Scientist: The target is a DUF4219 domain-containing protein from Conoideocrella luteorostrata, possibly just one domain of it: MDHSKSPSSHPSLQGTSNWNQWILIIKKLAVAEGVWQYLDPEAPNRPEFNEPIELIPGLVNPDATSIVDLDADDFKRFDFLTTQYRTRLQGYYRQKKAIASIQRHIILTIGNYYDIMVLEEDVAG

The starting design is a 69-residue minibinder: MADEDIKRLSRRLKALQSPDKEAQIEALADLIYDGLRETKGGRKKWKGMSEEEQREAAYEIAKERFKRR

The two are predicted to dock like this:
């Protein structure tokens, strides 16, 4: 039965008796995924988690409205910056998935009701 | 996931660690309510309930969790 599955490596929240241990596990998961800095409530300067801004040709040449308006030097600069942007974007999506996974872990370990909250993102709607 | 959703999660983690029992219950209720809304399974289970009814149900679940020892 699908709803009989529970996280095998982390205890479910049972009440005040394991409250601190449950929270500590959530922190350890976030640290292991490298995303705790976005969640840490005690951080004096919590970084914002924002999608990288897509580049436009006007960034390297204010007169350009498309890449075909760039000369060879400006195109090389734009291409280099675009490669860096794509790398940052991949990192952003990896971290976004990690944070979502931590949220799913929290929901699945809160109590009996999470048996019915199996994520449906993989099921066609 | 927008940064505002992550900020909300951070605030809930702070409230869960609070010595204030009511703040802990409210934070847990918010987490349960979000679980209802973020999954198709949760939305199907609670279909037909208003937002107020869903929040009240989540709060009662959270409160019951604190009664169990």
């Amino acid at each position: 039965m699908d709803h009989s599955k529970s996280p095998s490596s982390h205890p479910s929240l049972q009440g005040t008796s394991n409250w601190n241990q449950w929270i500590l596990i959530i922190k350890k998961l976030a640290v292991a995924e490298g995303v705790w800095q976005y969640l840490d409530p005690e951080a004096p300067n919590r970084p914002e988690f924002n999608e990288p801004i897509e580049l436009i040709p006007g960034l390297v040449n204010p007169d350009a409205t498309s890449i075909v308006d760039l000369d060879a030097d400006d195109f090389k600069r734009f291409d280099f910056l675009t490669t860096q942007y794509r790398t940052r974007l991949q990192g952003y999506y990896r971290q976004k998935k990690a944070i979502a996974s931590i949220q799913r872990h929290i929901i699945l370990t809160i109590g009996n009701y999470y048996d019915i909250m199996v994520l449906e993102e993989d099921v066609a709607g | 996931m927008a940064d505002e959703d992550i900020k909300r999660l951070s605030r809930r983690l702070k409230a869960l660690q609070s010595p204030d029992k009511e703040a802990q219950i409210e934070a847990l209720a918010d987490l349960i309510y979000d679980g209802l809304r973020e999954t198709k399974g949760g939305r199907k289970k609670w279909k037909g309930m208003s937002e107020e009814e869903q929040r009240e149900a989540a709060y009662e679940i959270a409160k019951e969790r604190f009664k169990r020892r």

Where does it sit?

Colleague: Its first helix lies along the target's Leu39, Phe49 and Ile99, near Arg46. Its other helices reach the target's Trp19, Ile106, Ile110 and Tyr113. All structures and binding effects here are computed, not measured in a laboratory.

Scientist: The first mutant has aspartate in place of Gln24, glutamate in place of Lys45 and tryptophan in place of Arg65. The originals touch the target's Trp19, Ile116 and Ile110 backbone, respectively. Is the interaction likely to be reinforced?

Colleague: No, likely badly undermined. No reliable complex emerges, so the cause is unclear. The starting design remains our template, the best so far, on which each mutant is built.

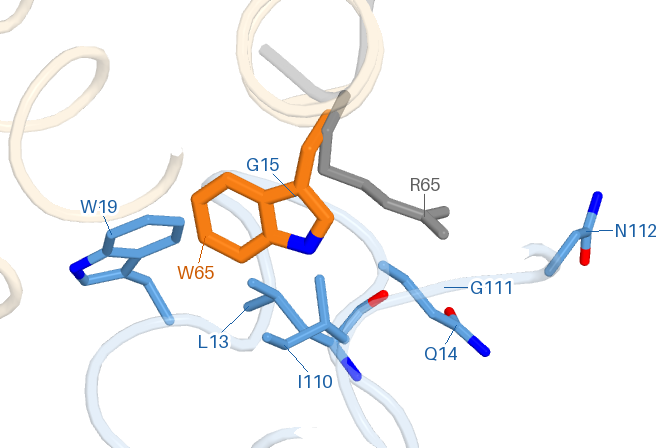
Tryptophan in place of Arg65, overlaid on the earlier pose near the target's Trp19 and Ile110, with the old side chain gray, the new orange and target residues blue. Here and below, any dashes link polar atoms that lie close in one sampled model; only those that persist from model to model count as bonds in the text.

Scientist: In the model, does glutamate in place of Gly41, which has no lasting target contact, tighten or loosen the complex?

Colleague: It tightens it, and this becomes the template. Glutamate makes no lasting contact either, so contacts don't explain the gain. It may steady the binder's third helix, since glycine favors helices poorly.

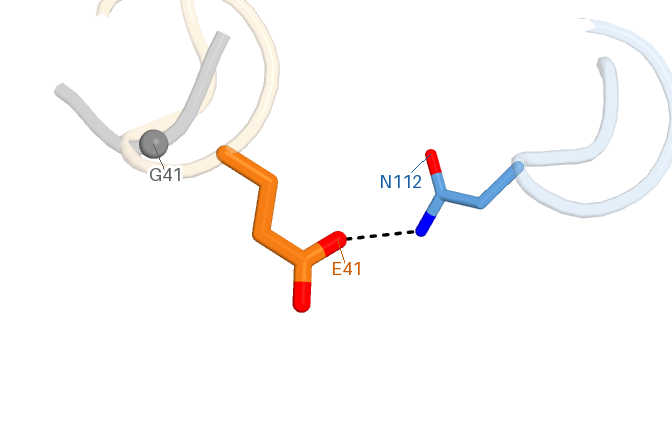
Glutamate in place of Gly41 near the target's Asn112, with the old binder overlaid on the new pose.

Scientist: Next come glutamate in place of Lys7, phenylalanine in place of Leu9 and isoleucine in place of Arg65. On the target, Lys7 sits near the like-charged Arg46, Leu9 touches Leu39 and Gln103, and Arg65 hydrogen-bonds to Ile110's backbone. Does this mutant hold on as well?

Colleague: Yes, and even better, by prediction, so all three enter the template. The pose shifts. Glu7 forms a salt bridge with Arg46, Phe9 additionally reaches the target's Ile99, Ile102 and Ile106, and Ile65 rests against its Leu13, Ile110 and Tyr113. Relieved repulsion and fuller hydrophobic packing probably help, though their shares can't be separated.

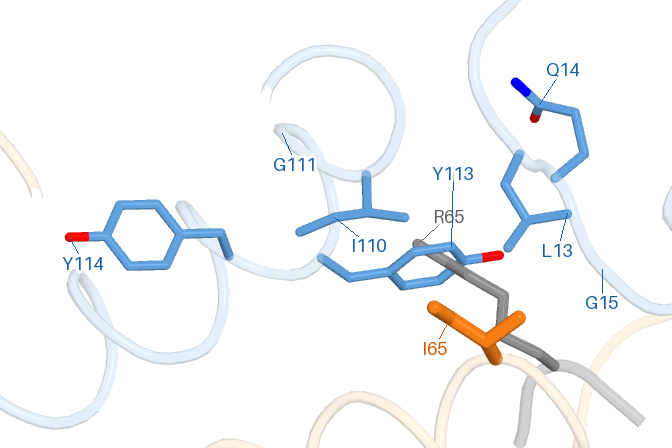
Isoleucine in place of Arg65, beside the target's Leu13, Ile110 and Tyr113.

Scientist: Tell me whether histidine in place of Gly35, which grazes the target's Ile107, affects binding.

Colleague: It doesn't appear to in the model, so the template stays. His35 lies against the target's Ile107 and Tyr114, but the binder's Leu36 loses Ile107, perhaps offsetting that.

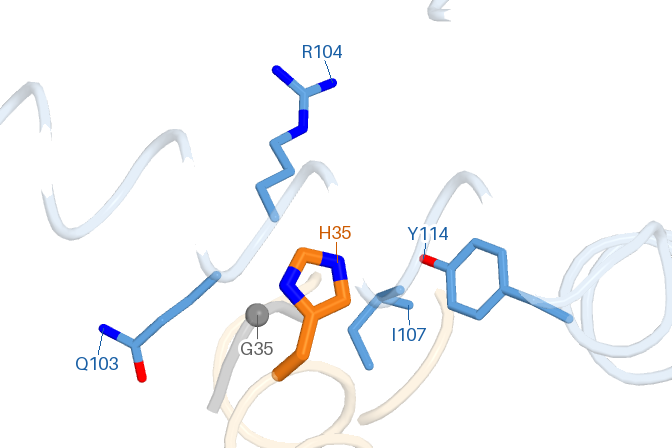
Histidine in place of Gly35, near the target's Ile107 and Tyr114.

Scientist: Take histidine in place of Ala2, and methionine in place of both Ile65 and Phe66. Ala2 touches the target's Glu48 and Asn50, Ile65 its Leu13 patch, and Phe66 its Trp19. Is the interaction likely to be reinforced?

Colleague: No, likely left as is, and the template stands. His2 loses its contacts, but the methionines keep the target's Leu13, Ile110 and Trp19 covered, suggesting that flexible hydrophobic side chains can serve there.

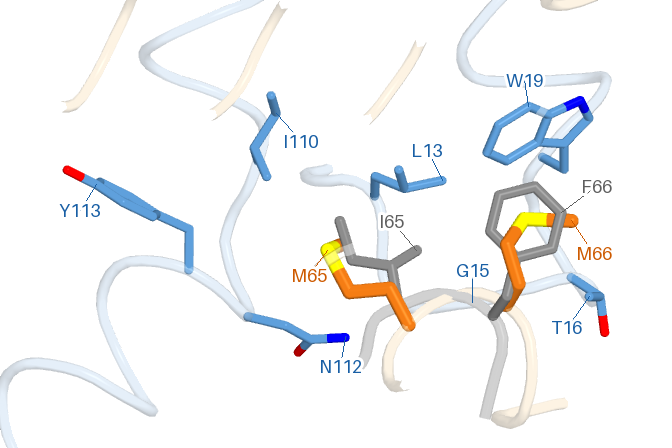
Methionines in place of Ile65 and Phe66, near the target's Leu13, Trp19 and Ile110.

Scientist: What about histidine in place of Phe9, valine in place of Leu13 and histidine in place of Glu38? Phe9 fills the target's Leu39 patch, the binder's Leu13 touches its Trp36, and Glu38 brushes its Gln103. Is the modelled complex tighter or looser?

Colleague: Much looser, so they are dropped. The binder sits differently, His38 still only brushes Gln103, and positions 9 and 13 lose their grip. A more polar ring and a shorter side chain may cover that hydrophobic surface poorly.

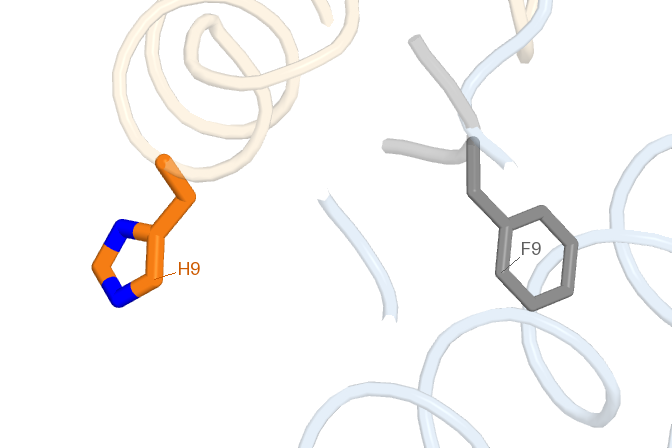
Histidine in place of Phe9, with the old binder overlaid on the new pose and no target residue near enough to draw.

Scientist: Now alanine in place of Ser10, methionine in place of Phe66 and lysine in place of Arg69. Ser10 hydrogen-bonds to the target's Arg46 and Leu39 backbone, Phe66 touches its Trp19, and Arg69's backbone bonds to its Ser17. Does this hold on as well?

Colleague: Yes, just as well in the prediction, leaving the template unchanged. Ala10 still touches Leu39, while Met66 and Lys69 keep their partners. The serine's hydrogen bonds seem dispensable in this combination.

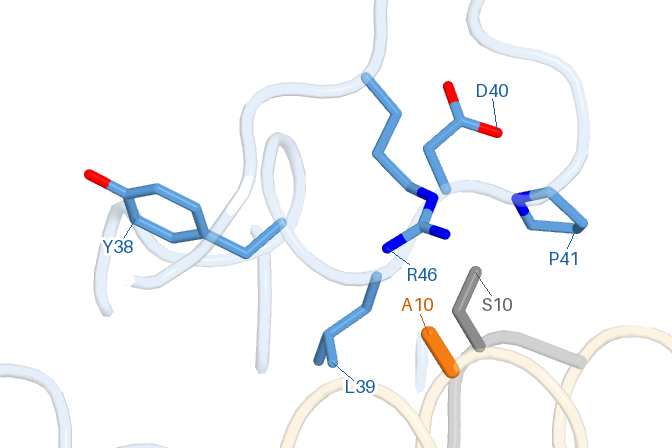
Alanine in place of Ser10, near the target's Leu39 and Arg46.

Scientist: Consider valine in place of Ala2, glutamine in place of Lys14 and lysine in place of Arg68. Ala2 meets the target's Glu48 and Asn50, Lys14 its Pro41, and Arg68 its Thr16 and Tyr113. Is binding affected?

Colleague: It seems to be: predicted binding weakens, so we keep the template. All three retain their partners. Some packing disappears elsewhere, but the contacts offer no clear explanation.

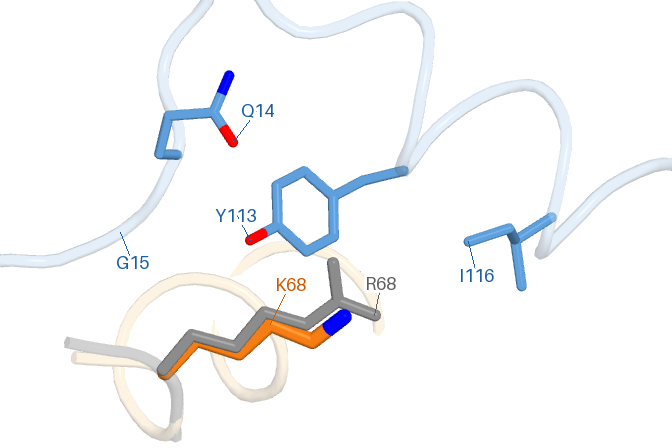
Lysine in place of Arg68, near the target's Tyr113 and Ile116.

Scientist: Is lysine in place of Glu60, which just skims the target's Met117, likely to reinforce the interaction?

Colleague: No, it likely leaves it as is, and isn't adopted. Lys60 has no persistent target contact, which may be why reversing the charge matters little.

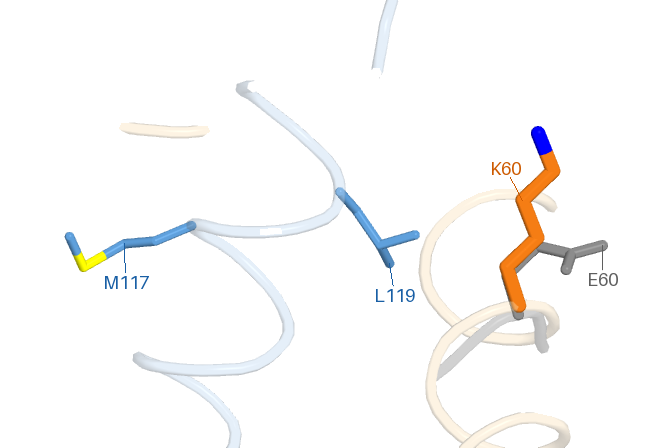
Lysine in place of Glu60, near the target's Met117 and Leu119.

Scientist: Another mutant has leucine in place of Ile6, tryptophan in place of Leu28 and lysine in place of Arg69. Ile6 nestles against the target's Tyr38, Phe49 and Ile99, Leu28 against its Trp19 and Trp22, and Arg69 bonds to its Ser17. Does the modelled complex tighten or loosen?

Colleague: It loosens greatly, with no dependable pose, and the template stays. Lys69 was tolerated earlier, so I suspect the altered shape at position 6 or the bulk at 28.

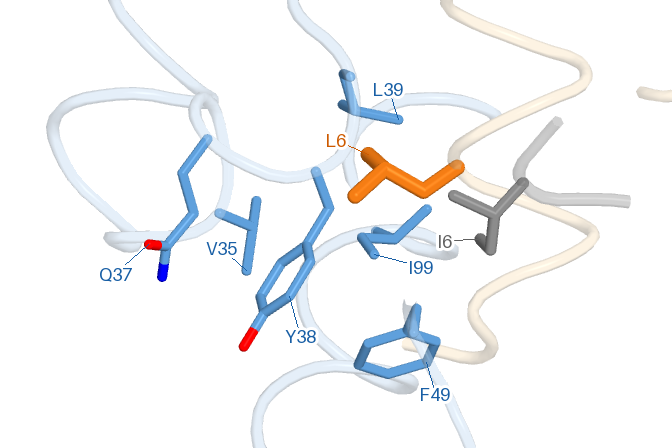
Leucine in place of Ile6, overlaid on the earlier pose near the target's Tyr38, Phe49 and Ile99.

Scientist: Suppose we put lysine in place of Met1, asparagine in place of Ser10 and threonine in place of Arg68. Met1 grazes the target's Glu48 and Asn50, Ser10 bonds to its Leu39 and Arg46, and Arg68 meets its Thr16 and Tyr113. Does it hold on as well?

Colleague: No, it is predicted to hold on less well, and is set aside. Lys1 stays peripheral and Asn10 keeps both hydrogen bonds. Thr68 loses Tyr113 and one bond to Thr16, which may contribute.

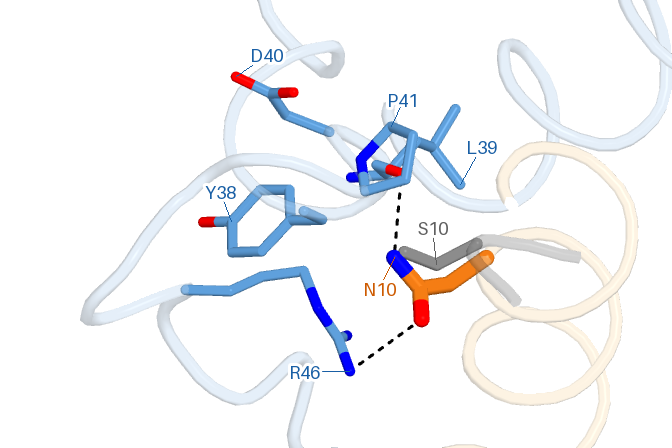
Asparagine in place of Ser10, near the target's Leu39 and Arg46.

Scientist: Tell me about leucine in place of Ile6, tryptophan in place of Lys14 and phenylalanine in place of Gln24. The originals touch the target's Phe49 patch, Pro41 and Trp19, respectively. Is binding affected?

Colleague: It seems to be: predicted binding weakens sharply, without a trustworthy pose, so the template stands. Leu6 is again a suspect, but either new aromatic ring could also be responsible.

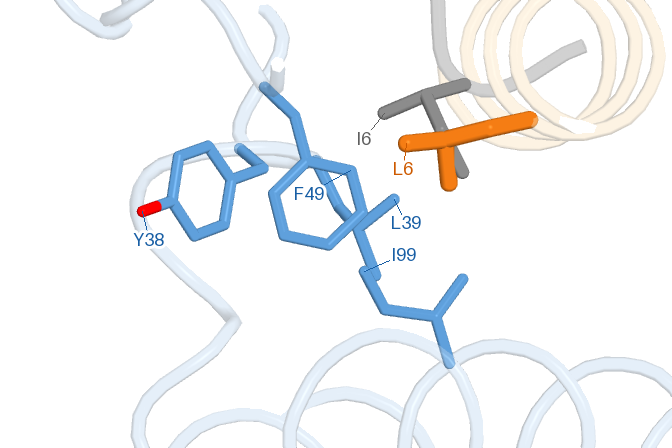
Leucine in place of Ile6, near the target's Tyr38, Phe49 and Ile99.

Scientist: And tryptophan alone in place of Ile6, against the target's Tyr38, Phe49 and Ile99? Is the interaction likely to be reinforced?

Colleague: No, likely undermined, so it isn't kept. Trp6 adds the target's Leu39, but the binder's Phe9 loses the target's Gln103. The large ring may disturb how the helix sits, despite touching more.

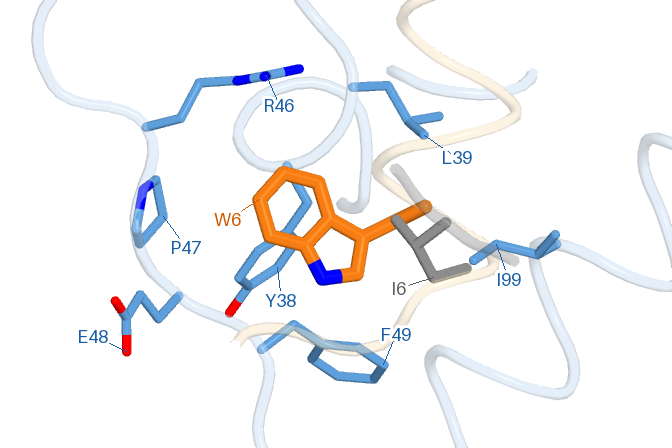
Tryptophan in place of Ile6, among the target's Tyr38, Leu39, Phe49 and Ile99.

Scientist: Next are aspartate in place of Leu31, valine in place of Ile61 and leucine in place of Ile65. Leu31 touches the target's Ile106, Ile61 its Tyr113, Tyr114 and Met117, and Ile65 its Leu13, Ile110 and Tyr113. Is the modelled complex tighter or looser?

Colleague: Looser, and the template stays. Val61 loses Tyr114, and Leu65 trades Ile110 for the target's Gly15 and Trp19. Asp31 presses a charge against hydrophobic Ile106, plausibly at a cost.

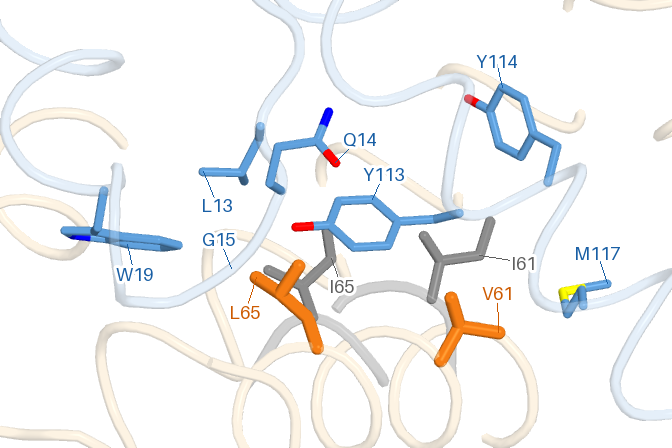
Leucine in place of Ile65 and valine in place of Ile61, near the target's Leu13, Trp19, Tyr113 and Met117.

Scientist: Take valine in place of Ile6, histidine in place of Gly35 and lysine in place of Glu60. Ile6 contacts the target's Tyr38, Phe49 and Ile99, while the others skim its Ile107 and Met117. Does this hold on as well?

Colleague: Yes, and even better in the model, making it the template. Val6 keeps Phe49 and Ile99, His35 rests on Ile107, and Lys60 has no steady partner. The binder's Asp5 gains a salt bridge to the target's Lys96. His35 and Lys60 were each neutral alone, so the smaller valine may help seat the helix, though the combination could matter.

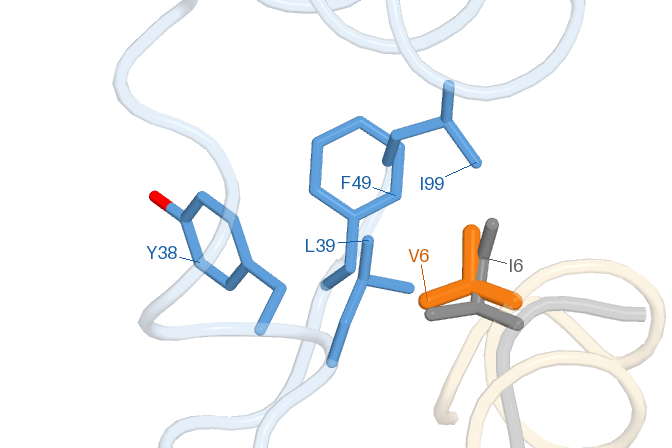
Valine in place of Ile6, near the target's Phe49 and Ile99.

Scientist: Now histidine in place of Phe9, and tyrosine in place of both Lys45 and Ile65. Phe9 spans the target's Leu39, Ile99, Ile102, Gln103 and Ile106, Lys45 touches its Met117, and Ile65 its Leu13 and Ile110. Is binding affected?

Colleague: It seems to be: predicted binding weakens greatly, so none is kept. Both tyrosines retain their partners and add contacts, but His9 keeps only Ile99 and Gln103. That lost hydrophobic packing is the likeliest cause.

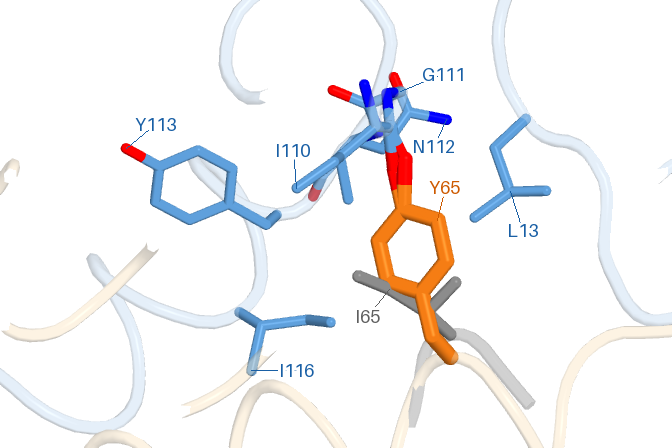
Tyrosine in place of Ile65, near the target's Leu13 and Ile110.

Scientist: What of tyrosine in place of Phe9, methionine in place of Leu31 and histidine in place of Leu36? Phe9 fills that same patch, Leu31 touches the target's Ile106, and Leu36 its Met117. Is the interaction likely to be reinforced?

Colleague: No, likely severely undermined, and the template stays. Met31 keeps Ile106, His36 loses Met117, and Tyr9 retains only Ile99 and Gln103. Its hydroxyl may suit this greasy patch poorly, although no mutant changes position 9 alone.

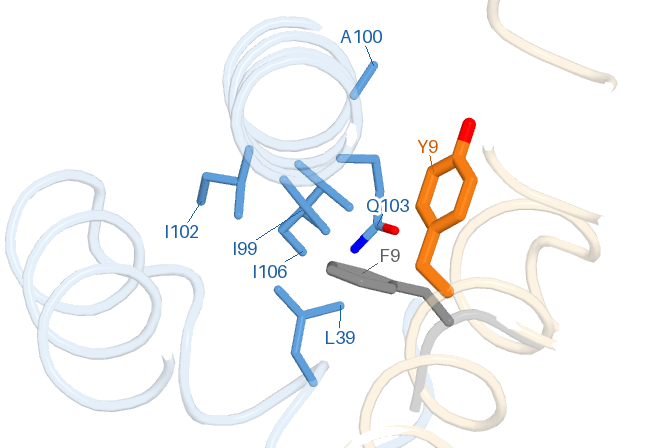
Tyrosine in place of Phe9, near the target's Leu39, Ile99, Gln103 and Ile106.

Scientist: Which design is best overall?

Colleague: The one carrying Val6, Glu7, Phe9, His35, Glu41, Lys60 and Ile65, predicted with a confident interface to bind far better than the start: MADEDVERFSRRLKALQSPDKEAQIEALADLIYDHLRETKEGRKKWKGMSEEEQREAAYKIAKEIFKRR

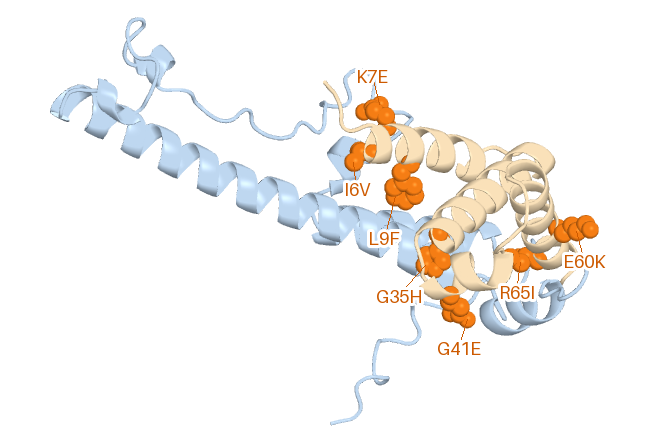
The final complex, with the target pale blue, the binder pale orange and side chains differing from the start as orange spheres.

Scientist: So what does this target want from a binder?

Colleague: The predictions favor hydrophobic side chains that fit: phenylalanine at binder position 9 among the target's Leu39, Ile99, Ile102 and Ile106, a compact valine at 6 against its Phe49, leucine at 31 on its Ile106, and isoleucine or methionine at 65 on its Leu13 and Ile110. They favor acidic residues at 3, 5 and 7, facing the target's Lys96 and Arg46, and glutamate over glycine at 41.

They disfavor tryptophan at 6. Leucine at 6, histidine or tyrosine at 9 and aspartate at 31 also look best avoided, though that evidence comes only from combined changes.